# Shaping a minibinder for an N-terminal glutamine amidohydrolase

How does a small protein grip a surface where greasy side chains lie among charges and exposed loop backbone? Covering nonpolar atoms pays, but each polar group stripped of water needs a new partner. We meet this problem with a 79-residue minibinder and its target, protein N-terminal glutamine amidohydrolase from Schistosomatidae. All structures and binding effects here are computed, not measured.

Target: MKIAKEQLTYTPSYCEENVYKLLEYLREFGNLQCGYVVFLSNVNKSIGLFAQVKGDPQMDHFIIWDYHVFLIYDDMSNYWVYDFDSLLPFPTPFVQYLTHGLRQNTVLPEELHRSYRVIHGVDYLNHFSSDRSHMQREDGSWIAPPPTYECIRGQSSSSLHTLPFYWDMTSNIVENLSLTGSVYGTVLSESEFFKKFSGV

Starting binder: NIPYYTAEDARRGRRAESSVRDGRKVLTIVYLLDPDSEDPPLSNVSSSEYVADGRLFRITAGRNEDGVLVVIHRPVKQN

The predicted pose of the binder on its target:
């Protein structure tokens, strides 16, 4: 279940799309049903995270993101984290990612604490869309160069820009129910998230 | 996704003191301060400490007069 990171589609600052492209790879070459998409954010759109490539080396590569996205893959024995922007191995066992990247929220002021939206990979592929407007300044210029491929529009997406539903941690969206629950996943507290993926 | 302070800012000796960054309104201001520097005026202050590379750091969060979230990083002074 090892994937060569350098052979995957990667665009800096477009973590939600990088994970989308990873899921497309998994759909073609294996085990899409084993993937969970995780959005990290909070009401302040300011979450702390360590061991990030762009983070400050003096502080264990600590960074503050407005939101961040990574993939968790369940190989039926372990949970593996695929974080394109992490200095940790690609992938990393969940417990190691927790220990070195996430740490406990208690090492951070409450304003930087993380909420976790967990979405099944199939639902993300089908319902995610982005028109990339969040990355454009008022004059139309790009905050970071966009991906070279066309904007992602999941086949069942409700609009051209469903991305904000995923980063908004203030509600579990119940209005878009499916047979498996909300297609935008469920917002978990840190304790709920750790319990789900730590195997205890 | 957009960072509020990066390794590049640290290498250039910049502090994230501007309310505008890359032509857009900043939601959070980040300071990296020396141990003896005074904090800017803040309300609703909370703090935590963490260890990075064997060194103790303090993260402080609060709100400035405009209600903007301000995060202050500083190493803890050793006596």
């Amino acid at each position: 279940m090892k994937i060569a990171k350098e052979q995957l589609t990667y665009t800096p600052s477009y973590c939600e799309e990088n994970v989308y492209k990873l899921l497309e790879y998994l759909r073609e070459f294996g085990n899409l049903q084993c993937g969970y998409v995780v959005f990290l954010s909070n009401v302040n759109k300011s979450i702390g995270l360590f061991a990030q490539v762009k983070g400050d080396p003096q502080m264990d590569h600590f960074i503050i993101w407005d939101y961040h996205v990574f993939l968790i893959y369940d190989d039926m024995s372990n949970y593996w984290v695929y974080d394109f922007d992490s200095l940790l191995p690609f992938p990393t066992p969940f417990v190691q990612y927790l220990t070195h990247g996430l740490r406990q929220n208690t090492v951070l002021p409450e304003e930087l604490h993380r909420s976790y939206r967990v979405i099944h990979g199939v639902d993300y592929l089908n319902h995610f869309s982005s028109d990339r407007s969040h990355m454009q300044r008022e004059d139309g210029s790009w905050i970071a160069p966009p991906p070279t491929y066309e904007c992602i529009r999941g086949q069942s997406s409700s609009s051209l820009h469903t991305l904000p539903f995923y980063w908004d941690m203030t509600s579990n969206i119940v209005e878009n129910l499916s047979l498996t629950g909300s297609v935008y996943g469920t917002v978990l507290s840190e304790s709920e998230f750790f319990k789900k993926f730590s195997g205890v | 996704n957009i960072p509020y302070y990066t390794a590049e800012d640290a290498r250039r000796g910049r502090r994230a003191e501007s309310s505008v960054r890359d032509g857009r309104k900043v939601l959070t201001i980040v300071y990296l301060l020396d141990p003896d520097s005074e904090d800017p005026p803040l309300s609703n202050v909370s703090s935590s400490e963490y260890v990075a590379d064997g060194r103790l750091f303090r993260i402080t969060a609060g709100r400035n007069e405009d209600g903007v979230l301000v995060v202050i990083h500083r190493p803890v002074k050793q006596n």

Each mutant makes substitutions in the binder, starting from the best design so far and judged against it. Only improvements are carried forward.

## Mutant 1

Binder Phe57 touches target Met59, Ile59 meets target Phe62 and Pro109, and Leu69 meets target Asn44 and Glu111. With p.Phe57Leu, p.Ile59Val and p.Leu69Met, would binding suffer?

Result: Yes, predicted binding suffers. Leu57 has no steady partner, Val59 loses target Phe62, and Met69 loses target Asn44. Thinner packing may explain this, though no substitution is isolated.

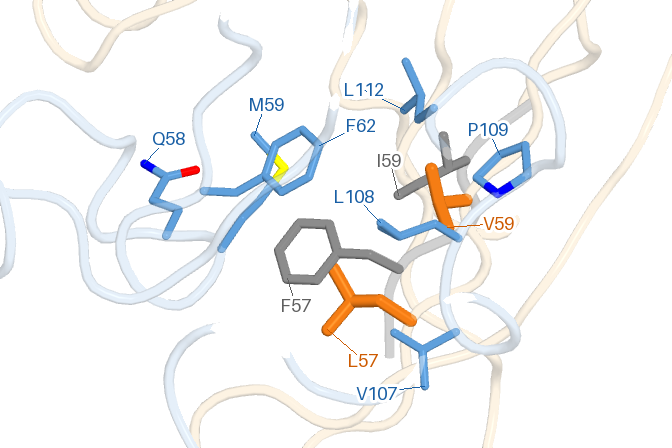
p.Ile59Val and p.Phe57Leu, old side chains gray and new orange, with target Met59, Phe62 and Pro109 in blue. The close-ups each come from a single predicted structure, whose polar contacts are dashed; the description keeps to bonds found in a majority of the models.

## Mutant 2

Binder Glu49 grazes target Val107, and Ala52 rests against target Met59 and Asp60. Were the binder to carry p.Glu49Lys and p.Ala52Ile, how would it fare?

Result: Likely worse. Ile52 finds no new partner, and Lys49 has no steady one. Hydrogen bonds to target Ser46 and Glu111 disappear elsewhere, perhaps explaining the decline.

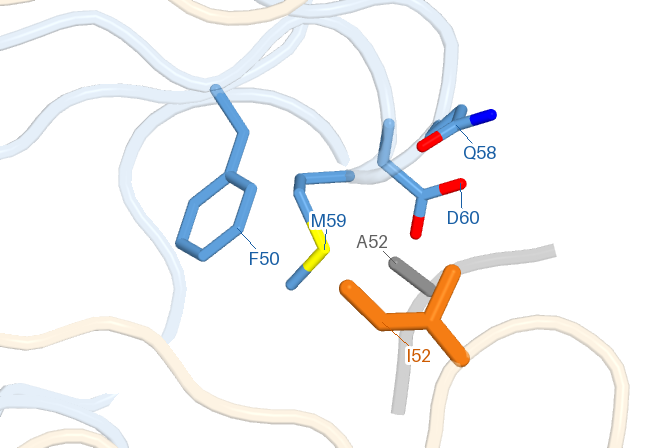
p.Ala52Ile near target Gln58, Met59 and Asp60.

## Mutant 3

Binder Asn1 nestles against target Cys15, Trp65 and Tyr67, hydrogen bonding with target Ser13, Tyr67 and His68. Does p.Asn1Ser improve complementarity?

Result: No, predicted binding is about unchanged, and Asn1 stays. Serine loses target Cys15 and His68 but keeps the other contacts, suggesting that backbone bonds do much of the work.

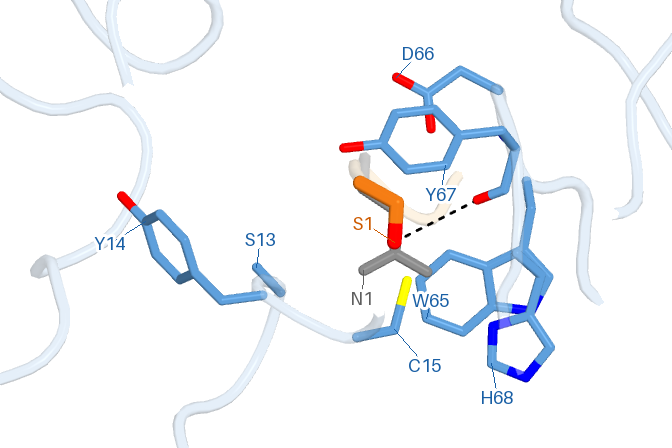
p.Asn1Ser among target Ser13, Cys15, Tyr67 and His68.

## Mutant 4

Binder Ile2 touches target Met135 and Ile143, its backbone bonding to target Asp66. Binder Val30 grazes target Ile64, and Leu69 meets target Asn44 and Glu111. How do p.Ile2Lys, p.Val30Ile and p.Leu69Tyr affect the binder?

Result: It probably underperforms by a wide margin. Lys2 adds a salt bridge to target Asp66, but Ile30 makes no steady contact and Tyr69 loses target Asn44. Charge beside nonpolar residues, or bulk at 69, could be responsible.

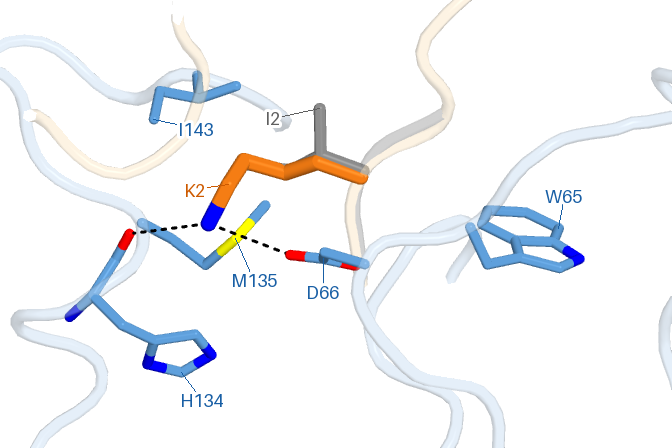
p.Ile2Lys beside target Asp66, Met135 and Ile143.

## Mutant 5

Binder Asn1 and Tyr4 bond to the backbone of target Tyr67 and Lys45 respectively, while Ala52 touches target Met59 and Asp60. If we make p.Asn1His, p.Tyr4Phe and p.Ala52Val, does binding suffer?

Result: Yes, modelled binding weakens. Both of those bonds vanish, Phe4 loses target Trp65, and Val52 keeps only target Asp60. Any of these losses might contribute.

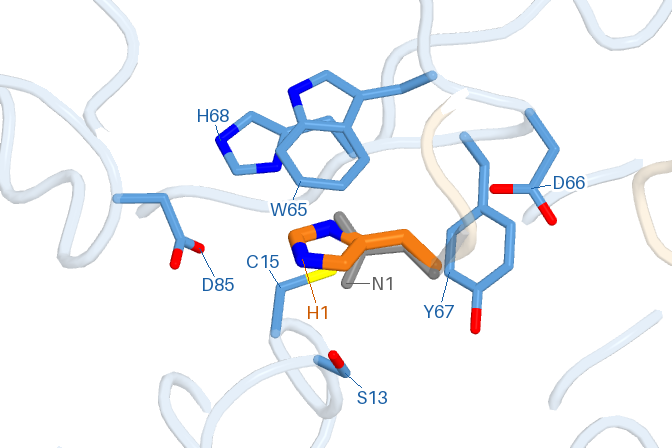
p.Asn1His among target Ser13, Trp65, Tyr67 and His68.

## Mutant 6

Binder Ala52 offers target Met59 and Asp60 just a methyl side chain. How would the binder fare with p.Ala52Phe?

Result: Likely better, and Phe52 is carried forward. It keeps both neighbours and adds target Gln58, so the ring plausibly covers more of this loop.

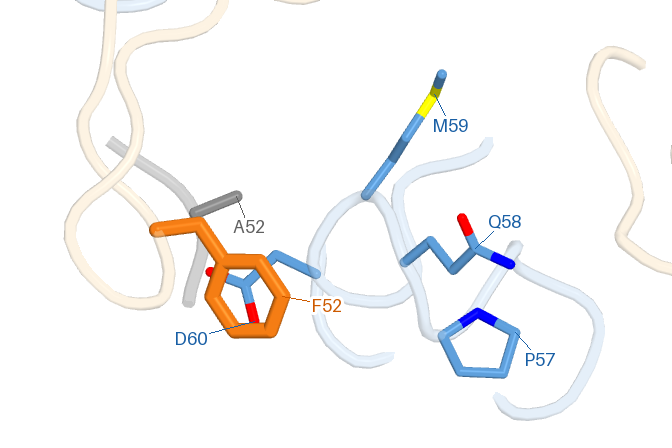
p.Ala52Phe beside target Gln58, Met59 and Asp60.

## Mutant 7

Binder Ser46 touches target Pro109 and bonds to target Glu110's backbone. Binder Tyr50 lies against target Phe50 and Val107 and bonds to target Met59's backbone. Do p.Ser46Thr and p.Tyr50Gln improve the fit?

Result: No, predicted binding is far worse. Thr46 bonds to target Glu111 instead, and Gln50 retains only target Val107. Losing tyrosine's ring and hydrogen bond is a plausible cause, though threonine may contribute.

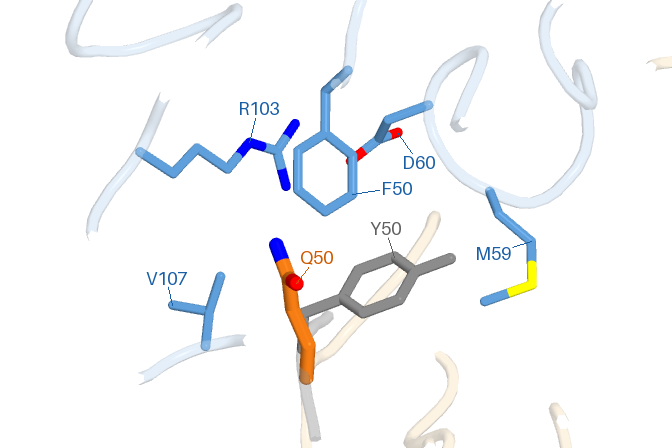
p.Tyr50Gln near target Phe50, Met59 and Val107.

## Mutant 8

Binder Asn1 bonds to target Ser13, Cys15, Tyr67 and His68; Pro3 touches target Ile63 and Trp65; Ile59 meets target Phe62 and Pro109. What follows from p.Asn1Gln, p.Pro3Lys and p.Ile59Phe?

Result: The mutant probably underperforms badly. Phe59 adds target Phe50, Met59 and Leu108, but the binder shifts, Gln1 and Lys3 disengage, and binder Ile2 and Tyr4 lose backbone pairing. Extra packing apparently cannot make up for a dislodged N-terminus.

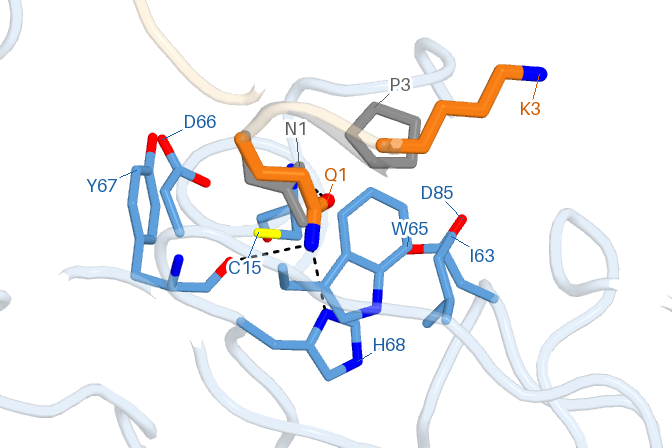
p.Asn1Gln and p.Pro3Lys with target Ile63, Trp65 and Tyr67.

## Mutant 9

Binder Leu69 sits against target Asn44 and Glu111. Would binding suffer with p.Leu69Phe alone?

Result: Yes, it is predicted to. Phe69 makes no lasting contact, and binder Val71 loses target Ile64. The rigid ring seems to fit less well than leucine.

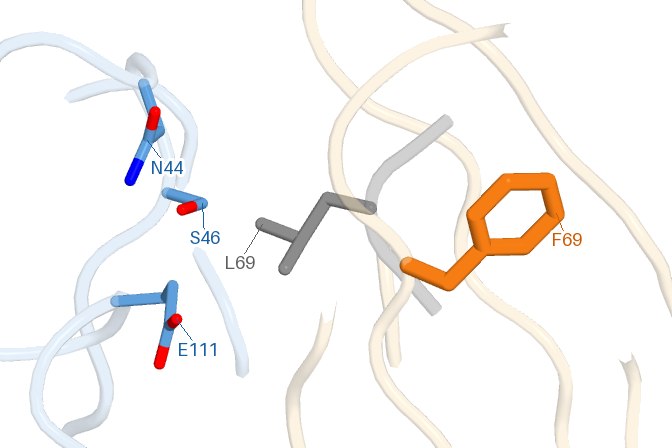
p.Leu69Phe near target Asn44, Ser46 and Glu111.

## Mutant 10

Binder Asn1 holds its network around target His68, Tyr50 meets target Phe50, Met59 and Val107, and Leu69 meets target Asn44 and Glu111. How would a binder carrying p.Asn1Asp, p.Tyr50Leu and p.Leu69Met fare?

Result: Likely far worse. The binder cannot be placed reliably on the target, so we have no contacts to explain why.

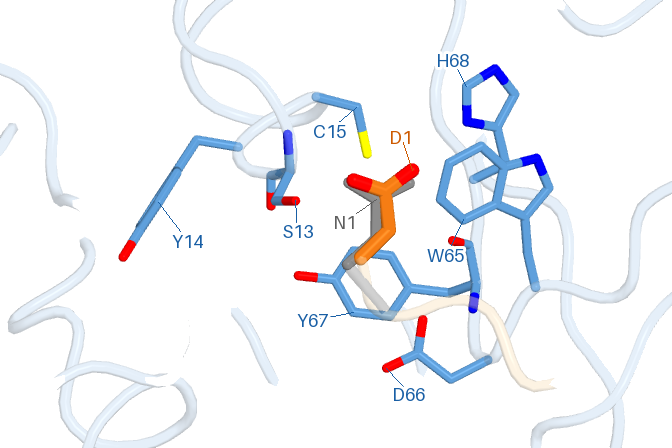
p.Asn1Asp with target Ser13, Cys15 and His68.

## Mutant 11

Binder Tyr50 leans on target Phe50 and Val107 and bonds to target Met59's backbone. Does p.Tyr50Phe improve complementarity?

Result: No, computed binding worsens sharply. The ring touches all three residues, but the hydrogen bond is gone. Since only the hydroxyl is removed, that bond probably matters greatly.

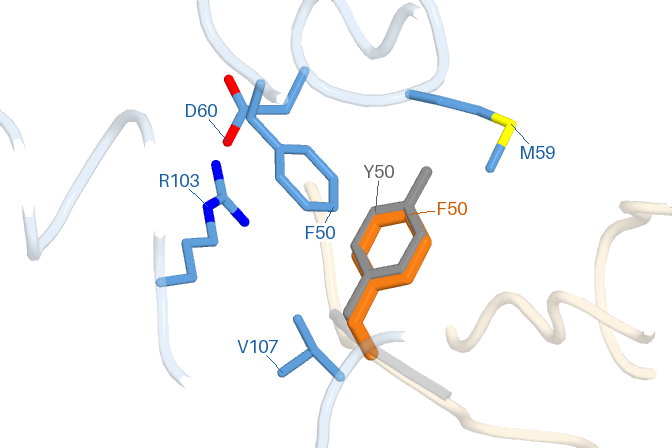
p.Tyr50Phe beside target Phe50, Met59 and Val107.

## Mutant 12

Binder Ile29 touches target Ile64, Phe57 touches target Met59, and His73 meets target Met59 and Phe62. How do p.Ile29Thr, p.Phe57Met and p.His73Gln affect the design?

Result: It probably outperforms the best design so far, and all three are kept. Met57 and Gln73 retain the old partners; Thr29 releases target Ile64, which binder Val30 picks up. Flexible side chains may settle better around target Met59, but no single substitution earns the credit.

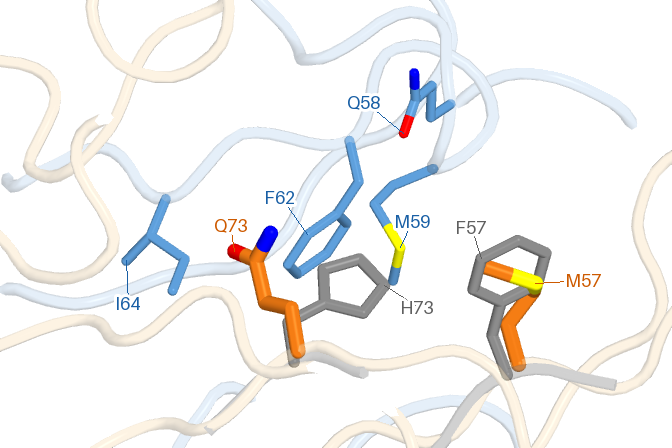
p.His73Gln and p.Phe57Met near target Met59 and Phe62.

## Mutant 13

Binder Ser48 bonds to the backbone of target Thr106 and Leu108, and Ile59 touches target Phe62 and Pro109. If p.Ser48Val and p.Ile59Leu were made, would binding suffer?

Result: Yes, predicted binding suffers greatly. Val48 touches target Val107, Leu108 and Pro109 without either bond, while Leu59 trades target Phe62 for Met59. Valine has no hydroxyl and may leave the target's backbone unsatisfied.

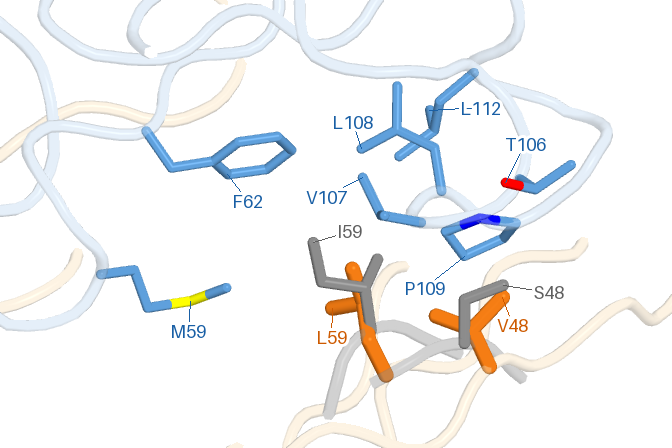
p.Ser48Val and p.Ile59Leu near target Phe62, Thr106 and Leu108.

## Mutant 14

Binder Glu17 has no steady target partner, while Ile59 meets target Phe62 and Pro109. How would the binder fare with p.Glu17Lys and p.Ile59Leu?

Result: Likely better, and both are kept. Leu59 holds the same partners and Lys17 has none, so contacts do not readily explain the gain. Leucine's presence here points to Val48 as the likelier problem in mutant 13.

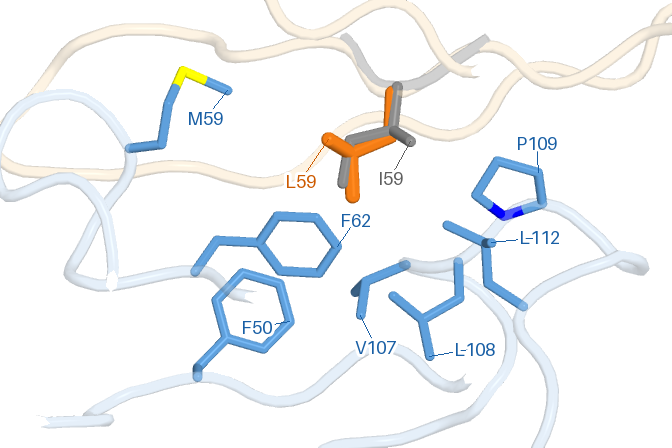
p.Ile59Leu beside target Phe62 and Pro109.

## Mutant 15

Binder Leu69 touches target Glu111, and Gln73 meets target Met59 and Phe62. Do p.Leu69Gly and p.Gln73Leu improve the fit?

Result: No, modelled binding worsens. Leu73 keeps both partners, but Gly69 has none, and binder Arg63 loses its bond to target Asn44. Glycine may loosen the strand, though the two substitutions cannot be separated.

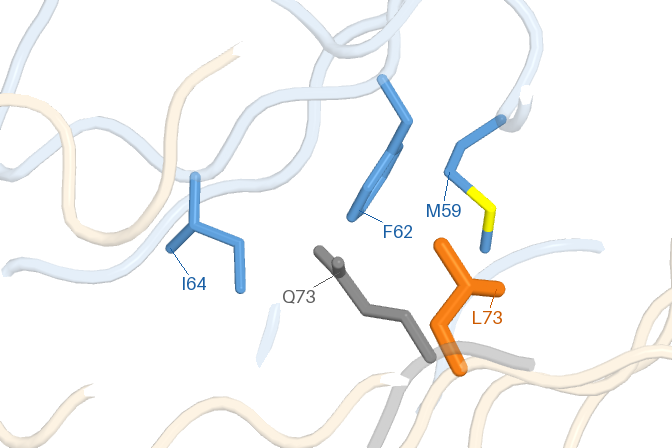
p.Gln73Leu near target Met59, Phe62 and Ile64.

## Mutant 16

Binder Phe52 now rests on target Gln58 and Asp60. What does p.Phe52Arg do?

Result: The mutant probably falls far behind, despite a salt bridge to target Asp60 and bonds to the backbone of target Pro57 and Gln58. Binder Tyr50 and Ser48 lose their bonds to target Met59 and Thr106 respectively, which may outweigh those gains.

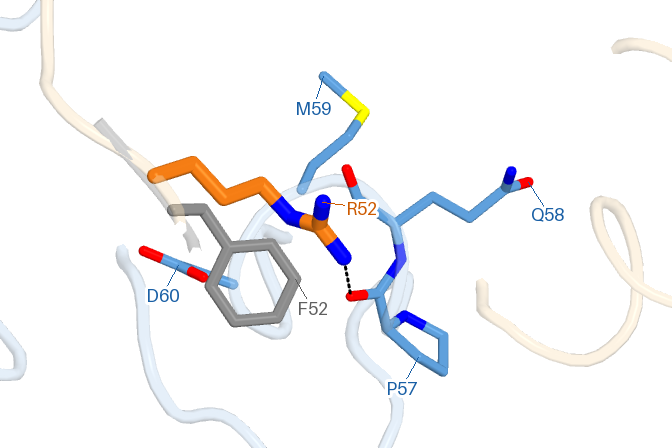
p.Phe52Arg beside target Pro57, Gln58 and Asp60.

## Mutant 17

Binder Glu49 only brushes target Val107. Would binding suffer with p.Glu49Trp?

Result: No, it is expected to hold roughly steady, and Glu49 stays. Tryptophan also just skims target Val107, suggesting that this side chain points mostly away from the interface.

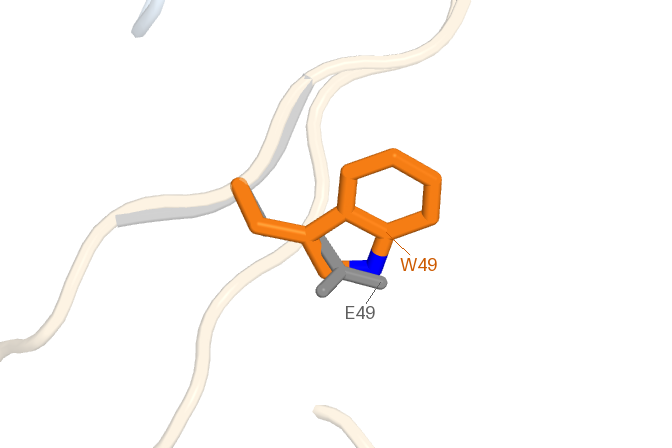
p.Glu49Trp, with no target residue near enough to draw.

## What this target wants

The best design overall is mutant 14, carrying p.Glu17Lys, p.Ile29Thr, p.Ala52Phe, p.Phe57Met, p.Ile59Leu and p.His73Gln. It is predicted to bind far better than the start, with a confidently modelled interface.

Final binder: NIPYYTAEDARRGRRAKSSVRDGRKVLTTVYLLDPDSEDPPLSNVSSSEYVFDGRLMRLTAGRNEDGVLVVIQRPVKQN

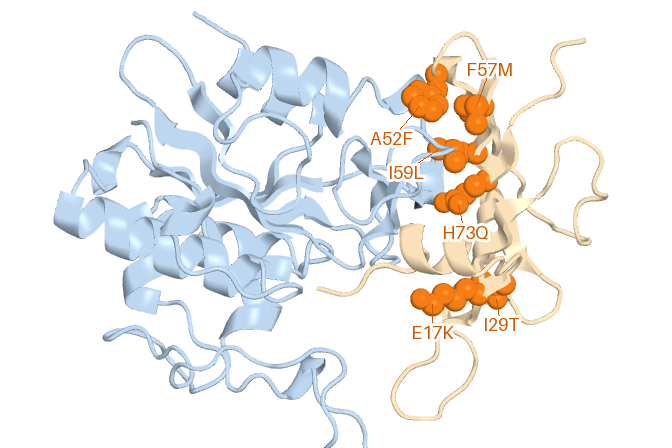
The final complex, target pale blue and binder pale orange, with side chains that differ from the start as orange spheres.

The predictions favor a binder that satisfies the target's exposed backbone. Its Asn1, Ile2, Pro3 and Tyr4 lie along target Ile63 to His68, with serine tolerated at position 1. Binder Tyr50 needs its hydroxyl, and Ser48 probably does too.

Around these anchors, they favor fitted packing: binder Phe52 against target Gln58 and Asp60, Leu59 against target Phe62 and Pro109, Leu69 beside target Glu111, and Met57 and Gln73 around target Met59. The choices at 57, 59 and 73 are supported only in combinations, while position 49 appears permissive.

They disfavor arginine at binder position 52, phenylalanine at 69, and the combinations that put lysine at 2 or 3. Above all, avoid buying a salt bridge or extra packing at the price of existing hydrogen bonds to the target's backbone.